Target, the small subunit of a bacterial anthranilate 1,2-dioxygenase: MITDTANEIRAIDDLLGRYSRVLDDQDWEQWPDLFAQECSYTVHTLDNIQRDLPLAYMYDDNRARVLDRIKFITEVWAGTIEPYRTRHVTQRTEAASLDGARWTIRSNFQVSFTENDSLSGLLATGYYEDVVELTTDGARFTSRAVRLDSMPARYLVYPL

Starting design, a 67-residue minibinder: MKKMKLSEEAKKRIKRMVRNGGPATIMSLVGMASDPPTYDLELVLELARLKAKDIDKAVKKLIEALE

Backbone model:
């Protein structure tokens, strides 16, 4: 019994780790591969949510927009914005099976950033609310909702 | 196309988000103003450039697209 749940949690934790590594290594072409065919990626601040202001900082409500986000980073913003490095630290705090193949996951995160030769700073803190699907190929997000404790310390270019 | 009724608080929040946000936030607000599946990349670029010259104009144009 524990071994079946353990395998599913291992696949989920592999996805969570790969997400952080893909972003921190800036392997942009791999970011959409973390998502299922039907997917969403959204970023909201908690204060906007609490005030019923449905204003998102990122709003990829389908896979085409997930792909567009990467196209913007690699083809549109390149050379026109100040690049920065990120470092994600995350901790899964909850995992619940919906039907064995689909899971809801909650994770805390902190993301630091470093601009060219500058001191590192805290970019954002918050948590993820995820839905993940498991297949024979592993886990992929059907949704990732990022809930920010506050506005980020600088404007965003890259996914969180 | 989904239209929003924006309170004065929401409009002030949009201005703050545009001022402090970057390309990703402008994309997000444009995406909320337009039909899927893709982003209106020309509108995103237009708003990013307008923000650099006149943030109030950029915010006004964005609010018009959302409402």
């Amino acid at each position: 019994m524990i071994t079946d749940t353990a395998n599913e949690i291992r696949a989920i934790d592999d996805l969570l780790g790969r997400y952080s590594r893909v972003l921190d290594d800036q392997d942009w072409e791999q970011w959409p591969d973390l998502f299922a065919q039907e997917c969403s990626y959204t970023v909201h601040t908690l204060d906007n949510i609490q005030r019923d202001l449905p204003l998102a900082y990122m709003y990829d409500d389908n896979r085409a927009r997930v792909l567009d986000r990467i196209k913007f980073i690699t083809e549109v913003w390149a050379g026109t914005i100040e690049p920065y490095r990120t470092r994600h630290v995350t901790q899964r705090t909850e995992a619940a099976s919906l039907d064995g193949a689909r899971w809801t996951i909650r994770s805390n995160f902190q993301v630091s950033f470093t601009e060219n030769d500058s001191l590192s700073g805290l970019l954002a803190t918050g948590y993820y609310e995820d839905v993940v699907e498991l297949t024979t190929d592993g886990a992929r997000f059907t949704s990732r909702a990022v809930r920010l404790d506050s506005m980020p310390a600088r404007y965003l270019v890259y996914p969180l | 196309m989904k239209k929003m009724k924006l309170s004065e608080e929401a409009k002030k929040r949009i201005k703050r988000m545009v001022r402090n946000g970057g390309p990703a936030t402008i994309m997000s607000l444009v995406g909320m103003a337009s039909d899927p599946p893709t982003y209106d990349l020309e509108l995103v670029l237009e708003l990013a450039r307008l923000k650099a010259k006149d943030i109030d104009k950029a915010v006004k144009k964005l609010i018009e697209a959302l409402e």

The binder's first helix lies by target Leu55 and Tyr57, its second crosses the Tyr57–Tyr59 strand, the following loop meets Asn62 and Arg65, and its third helix faces Phe72 and Trp77. All structures and binding changes here are computed, with none confirmed by measurement. Each candidate makes one swap in the baseline, the best design so far.

## Candidate 1: Met17

The swap p.Met17Trp enlarges a first-helix residue resting on target Leu55 and Tyr57. With it in place, the binder is predicted to underperform the baseline badly. No reliable pose emerges, perhaps because the rigid indole cannot fit where methionine does.

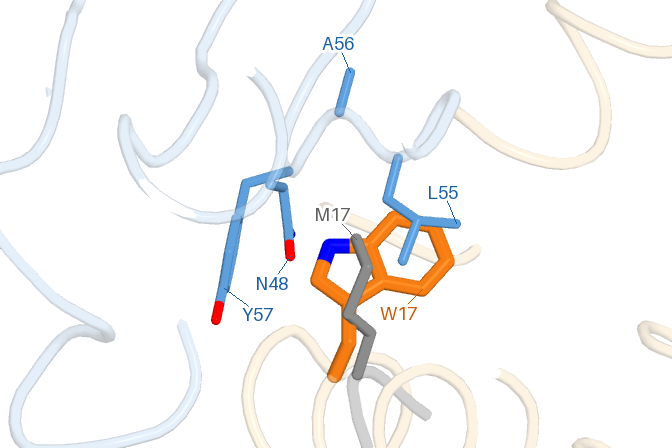
The p.Met17Trp site, with the old side chain gray, the new one orange, and target residues, including Leu55 and Tyr57, blue. Dashes in these pictures mark polar contacts in a single prediction; the description keeps to bonds found in a majority of the models.

## Candidate 2: Ala48

In the third helix, p.Ala48Phe replaces an alanine that only grazes target Trp77. The computed verdict is a probable improvement, and this becomes the baseline. The ring lies against target Trp77 and Ile81, likely covering hydrophobic surface that alanine cannot reach.

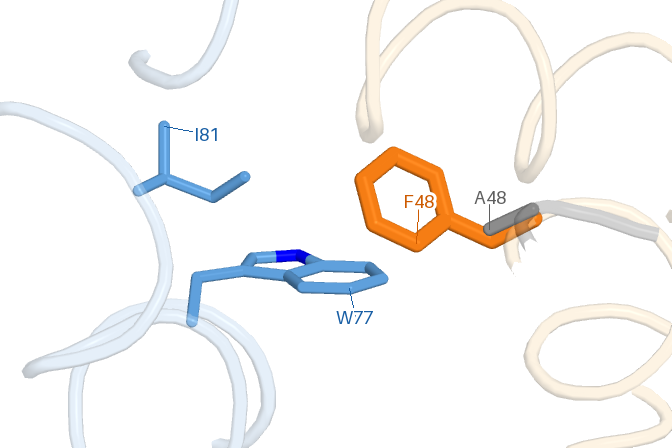
The p.Ala48Phe site beside target Trp77 and Ile81.

## Candidate 3: Gly22

The swap p.Gly22His adds a side chain in the turn before the second helix, where glycine brushes target Tyr155 and Leu156. In the model, the variant seems to bind less strongly than the baseline. Histidine meets target Tyr155 and Val157, but binder Pro23, Ala24 and Ser28 lose contacts, suggesting that it nudges the helix.

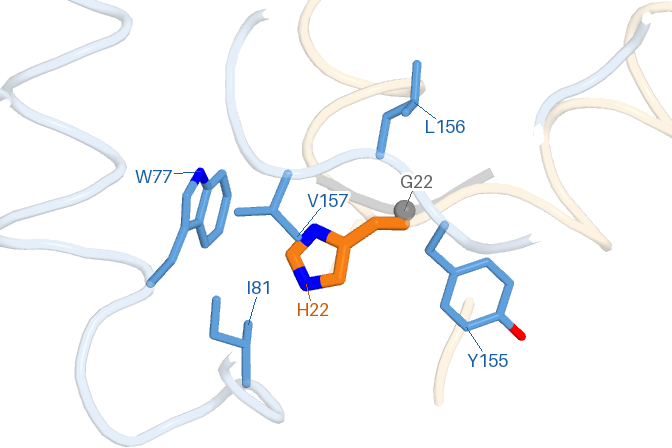
Target Tyr155, Leu156 and Val157 around p.Gly22His.

## Candidate 4: Tyr39

The swap p.Tyr39Asp removes a loop tyrosine that hydrogen-bonds to target Tyr59, Asp60, Asp68 and Arg69 and leans on Arg65. Under this swap, predicted binding is far worse. Aspartate holds no lasting contact, possibly because target Asp60 and Asp68 repel it.

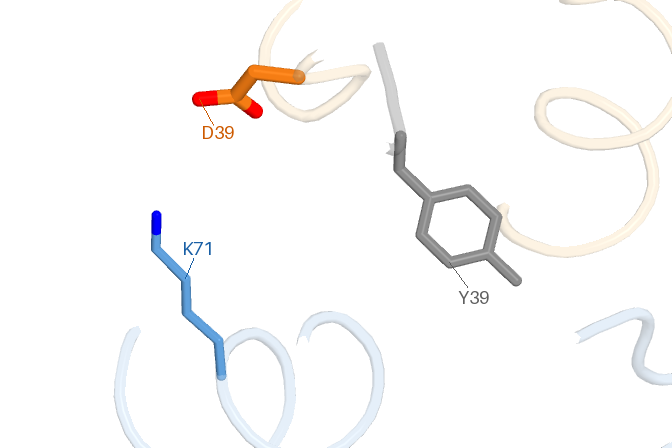
The p.Tyr39Asp site with target Lys71, the old binder overlaid on the new pose.

## Candidate 5: Met32

In the second helix, p.Met32Gln alters a residue touching target Leu55, Ala56 and Tyr59. With glutamine in place, the binder is expected to match the baseline, which stays. Hydrogen bonds to the backbone of target Pro54 and Ala56 may offset the lost packing, and the Tyr59 contact survives.

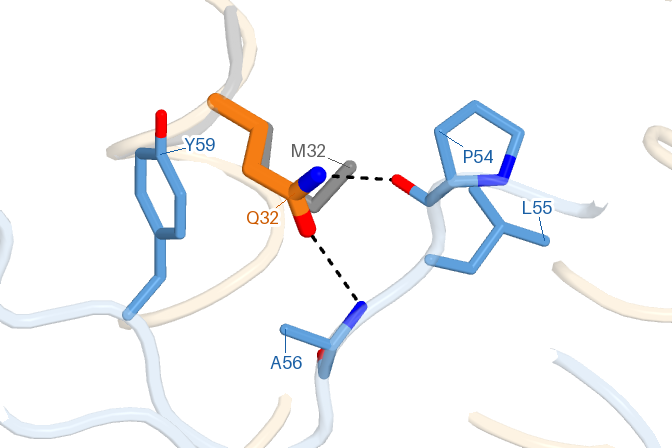
Target Pro54, Ala56 and Tyr59 around p.Met32Gln.

## Candidate 6: Met32

The swap p.Met32Lys replaces the same methionine over target Leu55, Ala56 and Tyr59. The prediction is a probable large impairment. Lysine keeps only Tyr59, and may partly bury a charge without glutamine's compensating hydrogen bonds.

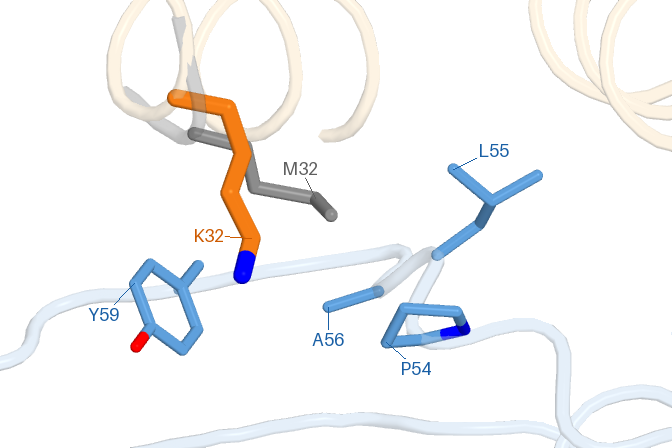
Target Leu55, Ala56 and Tyr59 around p.Met32Lys.

## Candidate 7: Tyr39

The swap p.Tyr39Thr shortens the loop tyrosine whose partners include target Asp60, Arg65 and Arg69. The modelled variant seems to bind about as strongly as the baseline and is not kept. Threonine hydrogen-bonds to Arg65, while binder Asn20 and Gly21 gain backbone bonds to target Tyr155 and Leu156, which may make up for the missing ring.

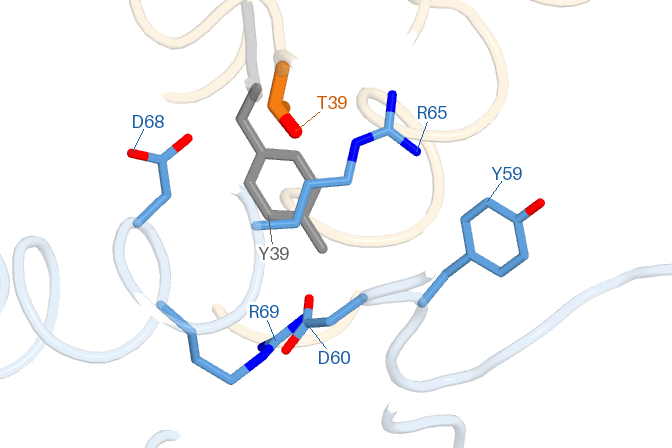
The p.Tyr39Thr site beside target Asp60, Arg65 and Arg69.

## Candidate 8: Pro37

The swap p.Pro37Glu changes a loop proline whose backbone hydrogen-bonds to target Asn62. Under it, computed binding is much worse. The binder cannot be placed with confidence, so the cause is uncertain, though proline may hold the loop in shape.

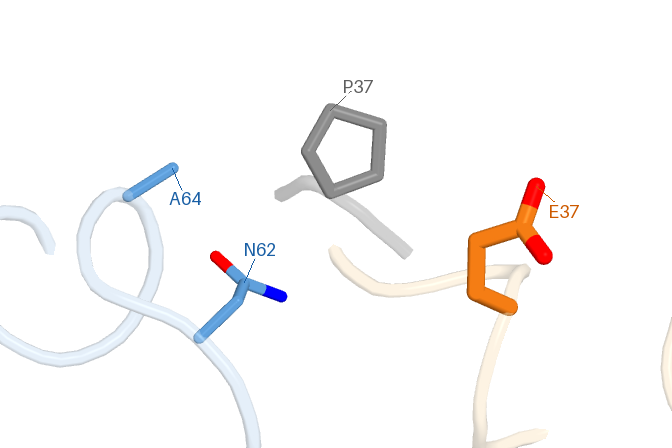
The p.Pro37Glu variant overlaid on the baseline pose, near target Asn62 and Ala64.

## Candidate 9: Leu45

In the third helix, p.Leu45Lys replaces a leucine touching target Trp77. With lysine in place, the binder is predicted to equal the baseline, so leucine stays. Lysine lies against target Phe72 and Val76, its hydrocarbon stem presumably standing in for leucine.

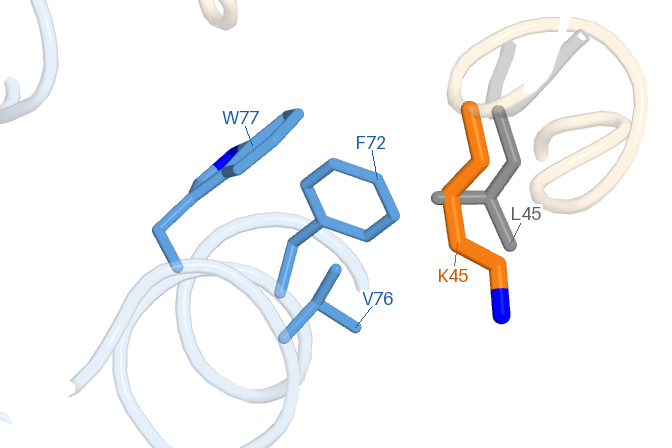
Target Phe72, Val76 and Trp77 around p.Leu45Lys.

## Candidate 10: Pro23

The swap p.Pro23Phe alters the start of the second helix, nestled among target Trp77, Ile81, Tyr155 and Val157. The modelled result is a probable impairment. Phenylalanine keeps only Trp77 and adds target Phe72, while binder Val44 loses Trp77 and binder Phe48 loses Ile81, suggesting crowding.

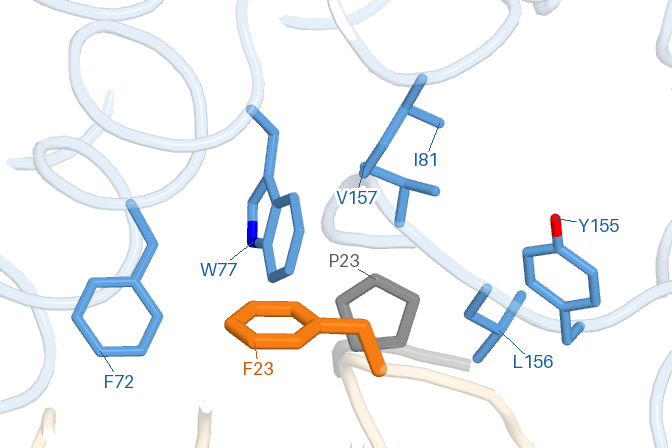
Target Phe72, Trp77, Ile81 and Tyr155 around p.Pro23Phe.

## Candidate 11: Met17

The swap p.Met17Tyr revisits the first-helix methionine on target Leu55 and Tyr57. By prediction, the variant seems to bind less strongly than the baseline. Tyrosine retains both contacts and hydrogen-bonds to target Asn48, but binder Asn20, Ser28 and Met32 lose contacts. Fitting a ring here apparently costs more than the bond repays.

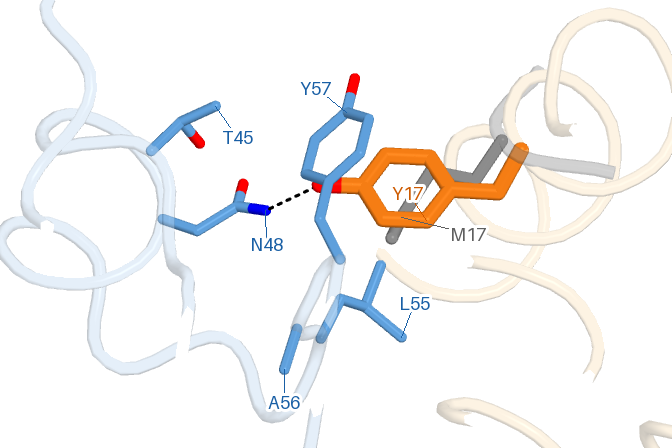
Target Asn48, Leu55 and Tyr57 around p.Met17Tyr.

## Candidate 12: Met27

In the second helix, p.Met27Val shortens a side chain spanning target Arg69 and Phe72. Under this swap, expected binding is worse. Valine reaches only Phe72, and binder Tyr39 loses its bond to Arg69, so length probably matters here.

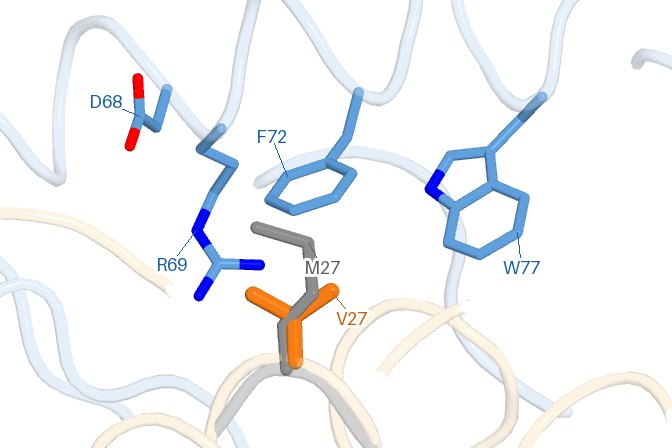
The p.Met27Val site beside target Arg69 and Phe72.

## Candidate 13: Met4

The swap p.Met4Gly strips the side chain from a residue in the N-terminal loop that touches target Pro54. With glycine in place, the modelled binder matches the baseline, which is retained. Glycine has no stable partner, suggesting that the Pro54 contact contributes little.

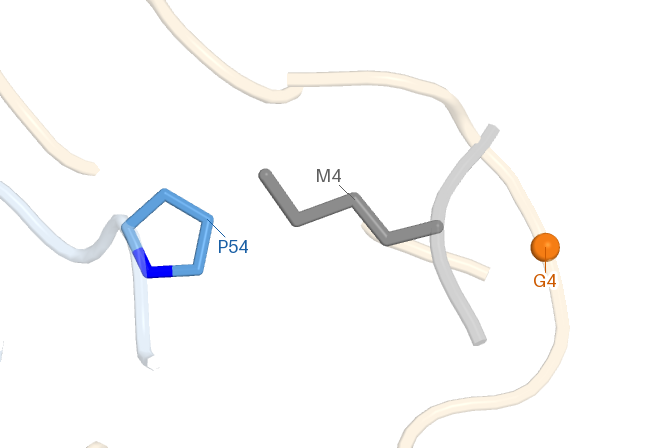
The p.Met4Gly site beside target Pro54.

## Candidate 14: Ile14

In the first helix, p.Ile14Glu replaces an isoleucine set against target Leu55. The computed verdict is a probable severe impairment. No dependable pose results; a carboxylate likely suits neither that hydrophobic contact nor the binder's own packing.

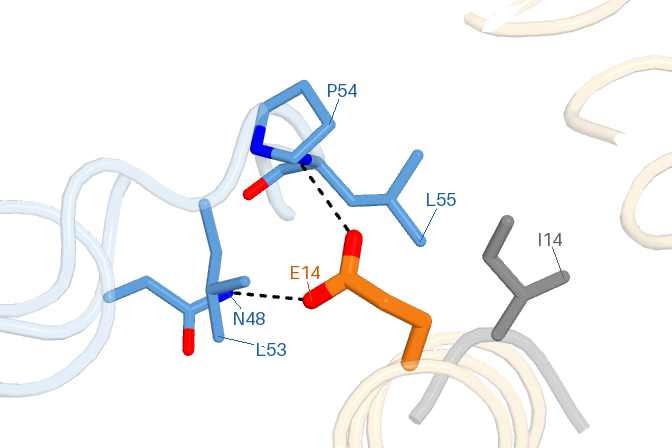
Target Leu53, Pro54 and Leu55 around p.Ile14Glu.

## Candidate 15: Thr25

The swap p.Thr25Val trades a hydroxyl for a methyl where the second helix meets target Tyr57. The variant is predicted to bind far more strongly than the baseline and takes its place. Valine still meets Tyr57, while binder Met27, Pro37 and Tyr39 gain contacts with target Trp77, Arg65 and Phe72, respectively, and binder Ala24 and Ser28 lose some. A plausible reason is that valine offers the same shape without burying a polar group.

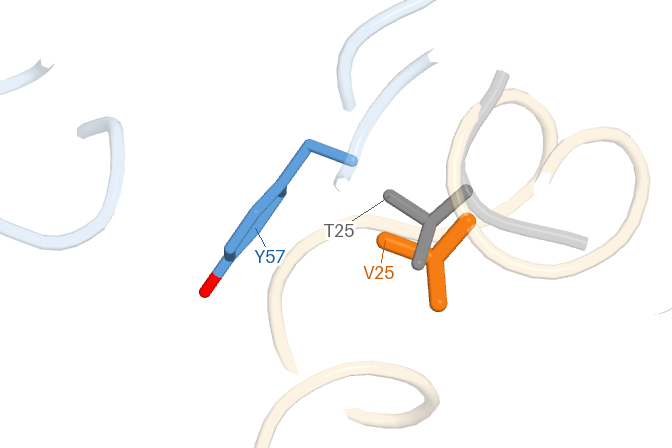
The p.Thr25Val site beside target Tyr57.

## Candidate 16: Ala24

Also in the second helix, p.Ala24Val enlarges a residue that touches target Met58 and Leu156 and shares a backbone hydrogen bond with the latter. Under it, predicted binding is essentially unaffected, and alanine stays. Valine adds target Val157 but loses the hydrogen bond, perhaps an even trade.

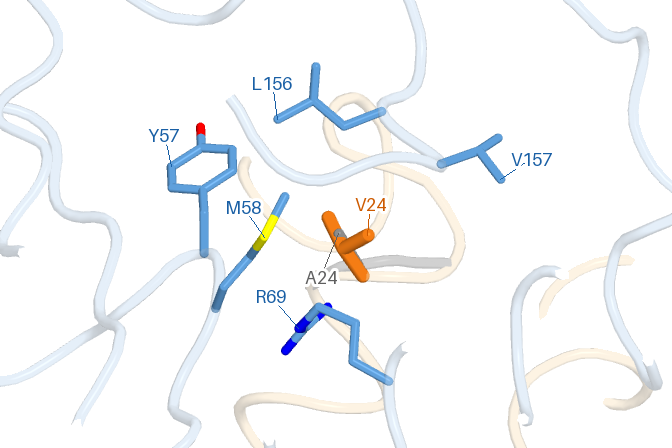
Target Met58, Leu156 and Val157 around p.Ala24Val.

## Candidate 17: Met4

The swap p.Met4Ser puts a small polar residue where the N-terminal loop touches target Pro54. With it in place, the binder is expected to match the baseline, which stands. Serine, like glycine, makes no persistent contact, again implying a dispensable side chain.

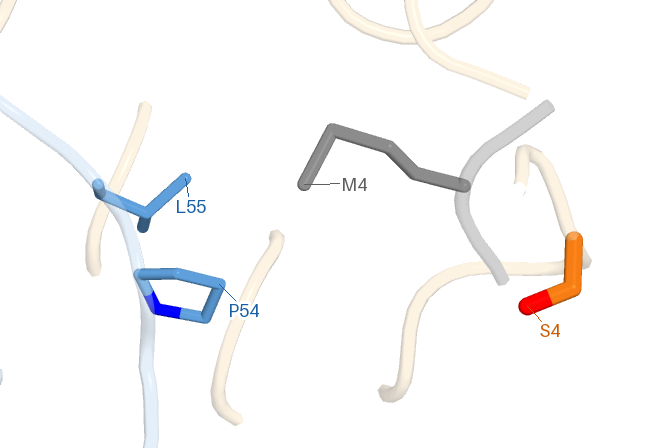
The p.Met4Ser site beside target Pro54 and Leu55.

## The resulting design

The best design carries p.Thr25Val and p.Ala48Phe. Its interface is modelled confidently, and its predicted binding is far better than the starting design's.

Final sequence: MKKMKLSEEAKKRIKRMVRNGGPAVIMSLVGMASDPPTYDLELVLELFRLKAKDIDKAVKKLIEALE

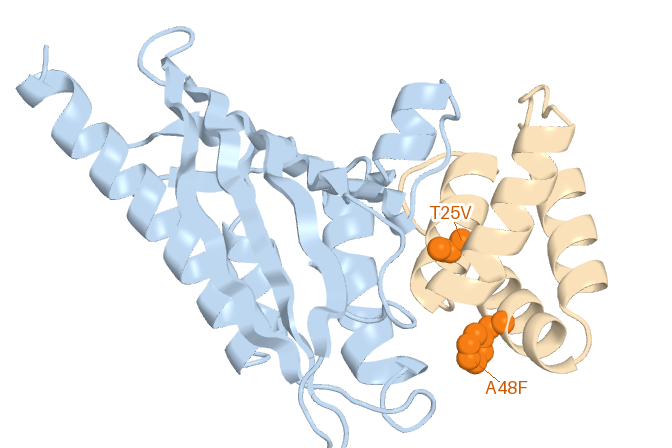
The final complex, target pale blue and binder pale orange, with binder Val25 and Phe48 as orange spheres.

The predictions favor well-fitted hydrophobic cover of two target patches. At target Leu55 and Tyr57, they prefer nonpolar Ile14, flexible Met17 and compact Val25 on the binder. Around target Phe72, Trp77 and Ile81, they prefer the binder's small Pro23, long Met27 and aromatic Phe48. Binder Gly22 and Pro37 are worth keeping, probably for backbone shape.

Binder positions 32 and 39 accept neutral polar alternatives, glutamine and threonine respectively, and positions 4, 24 and 45 tolerate the swaps tried. The predictions argue against aromatic rings at 17, 22 and 23, valine at 27, lysine at 32, and acidic side chains at 14, 37 and 39.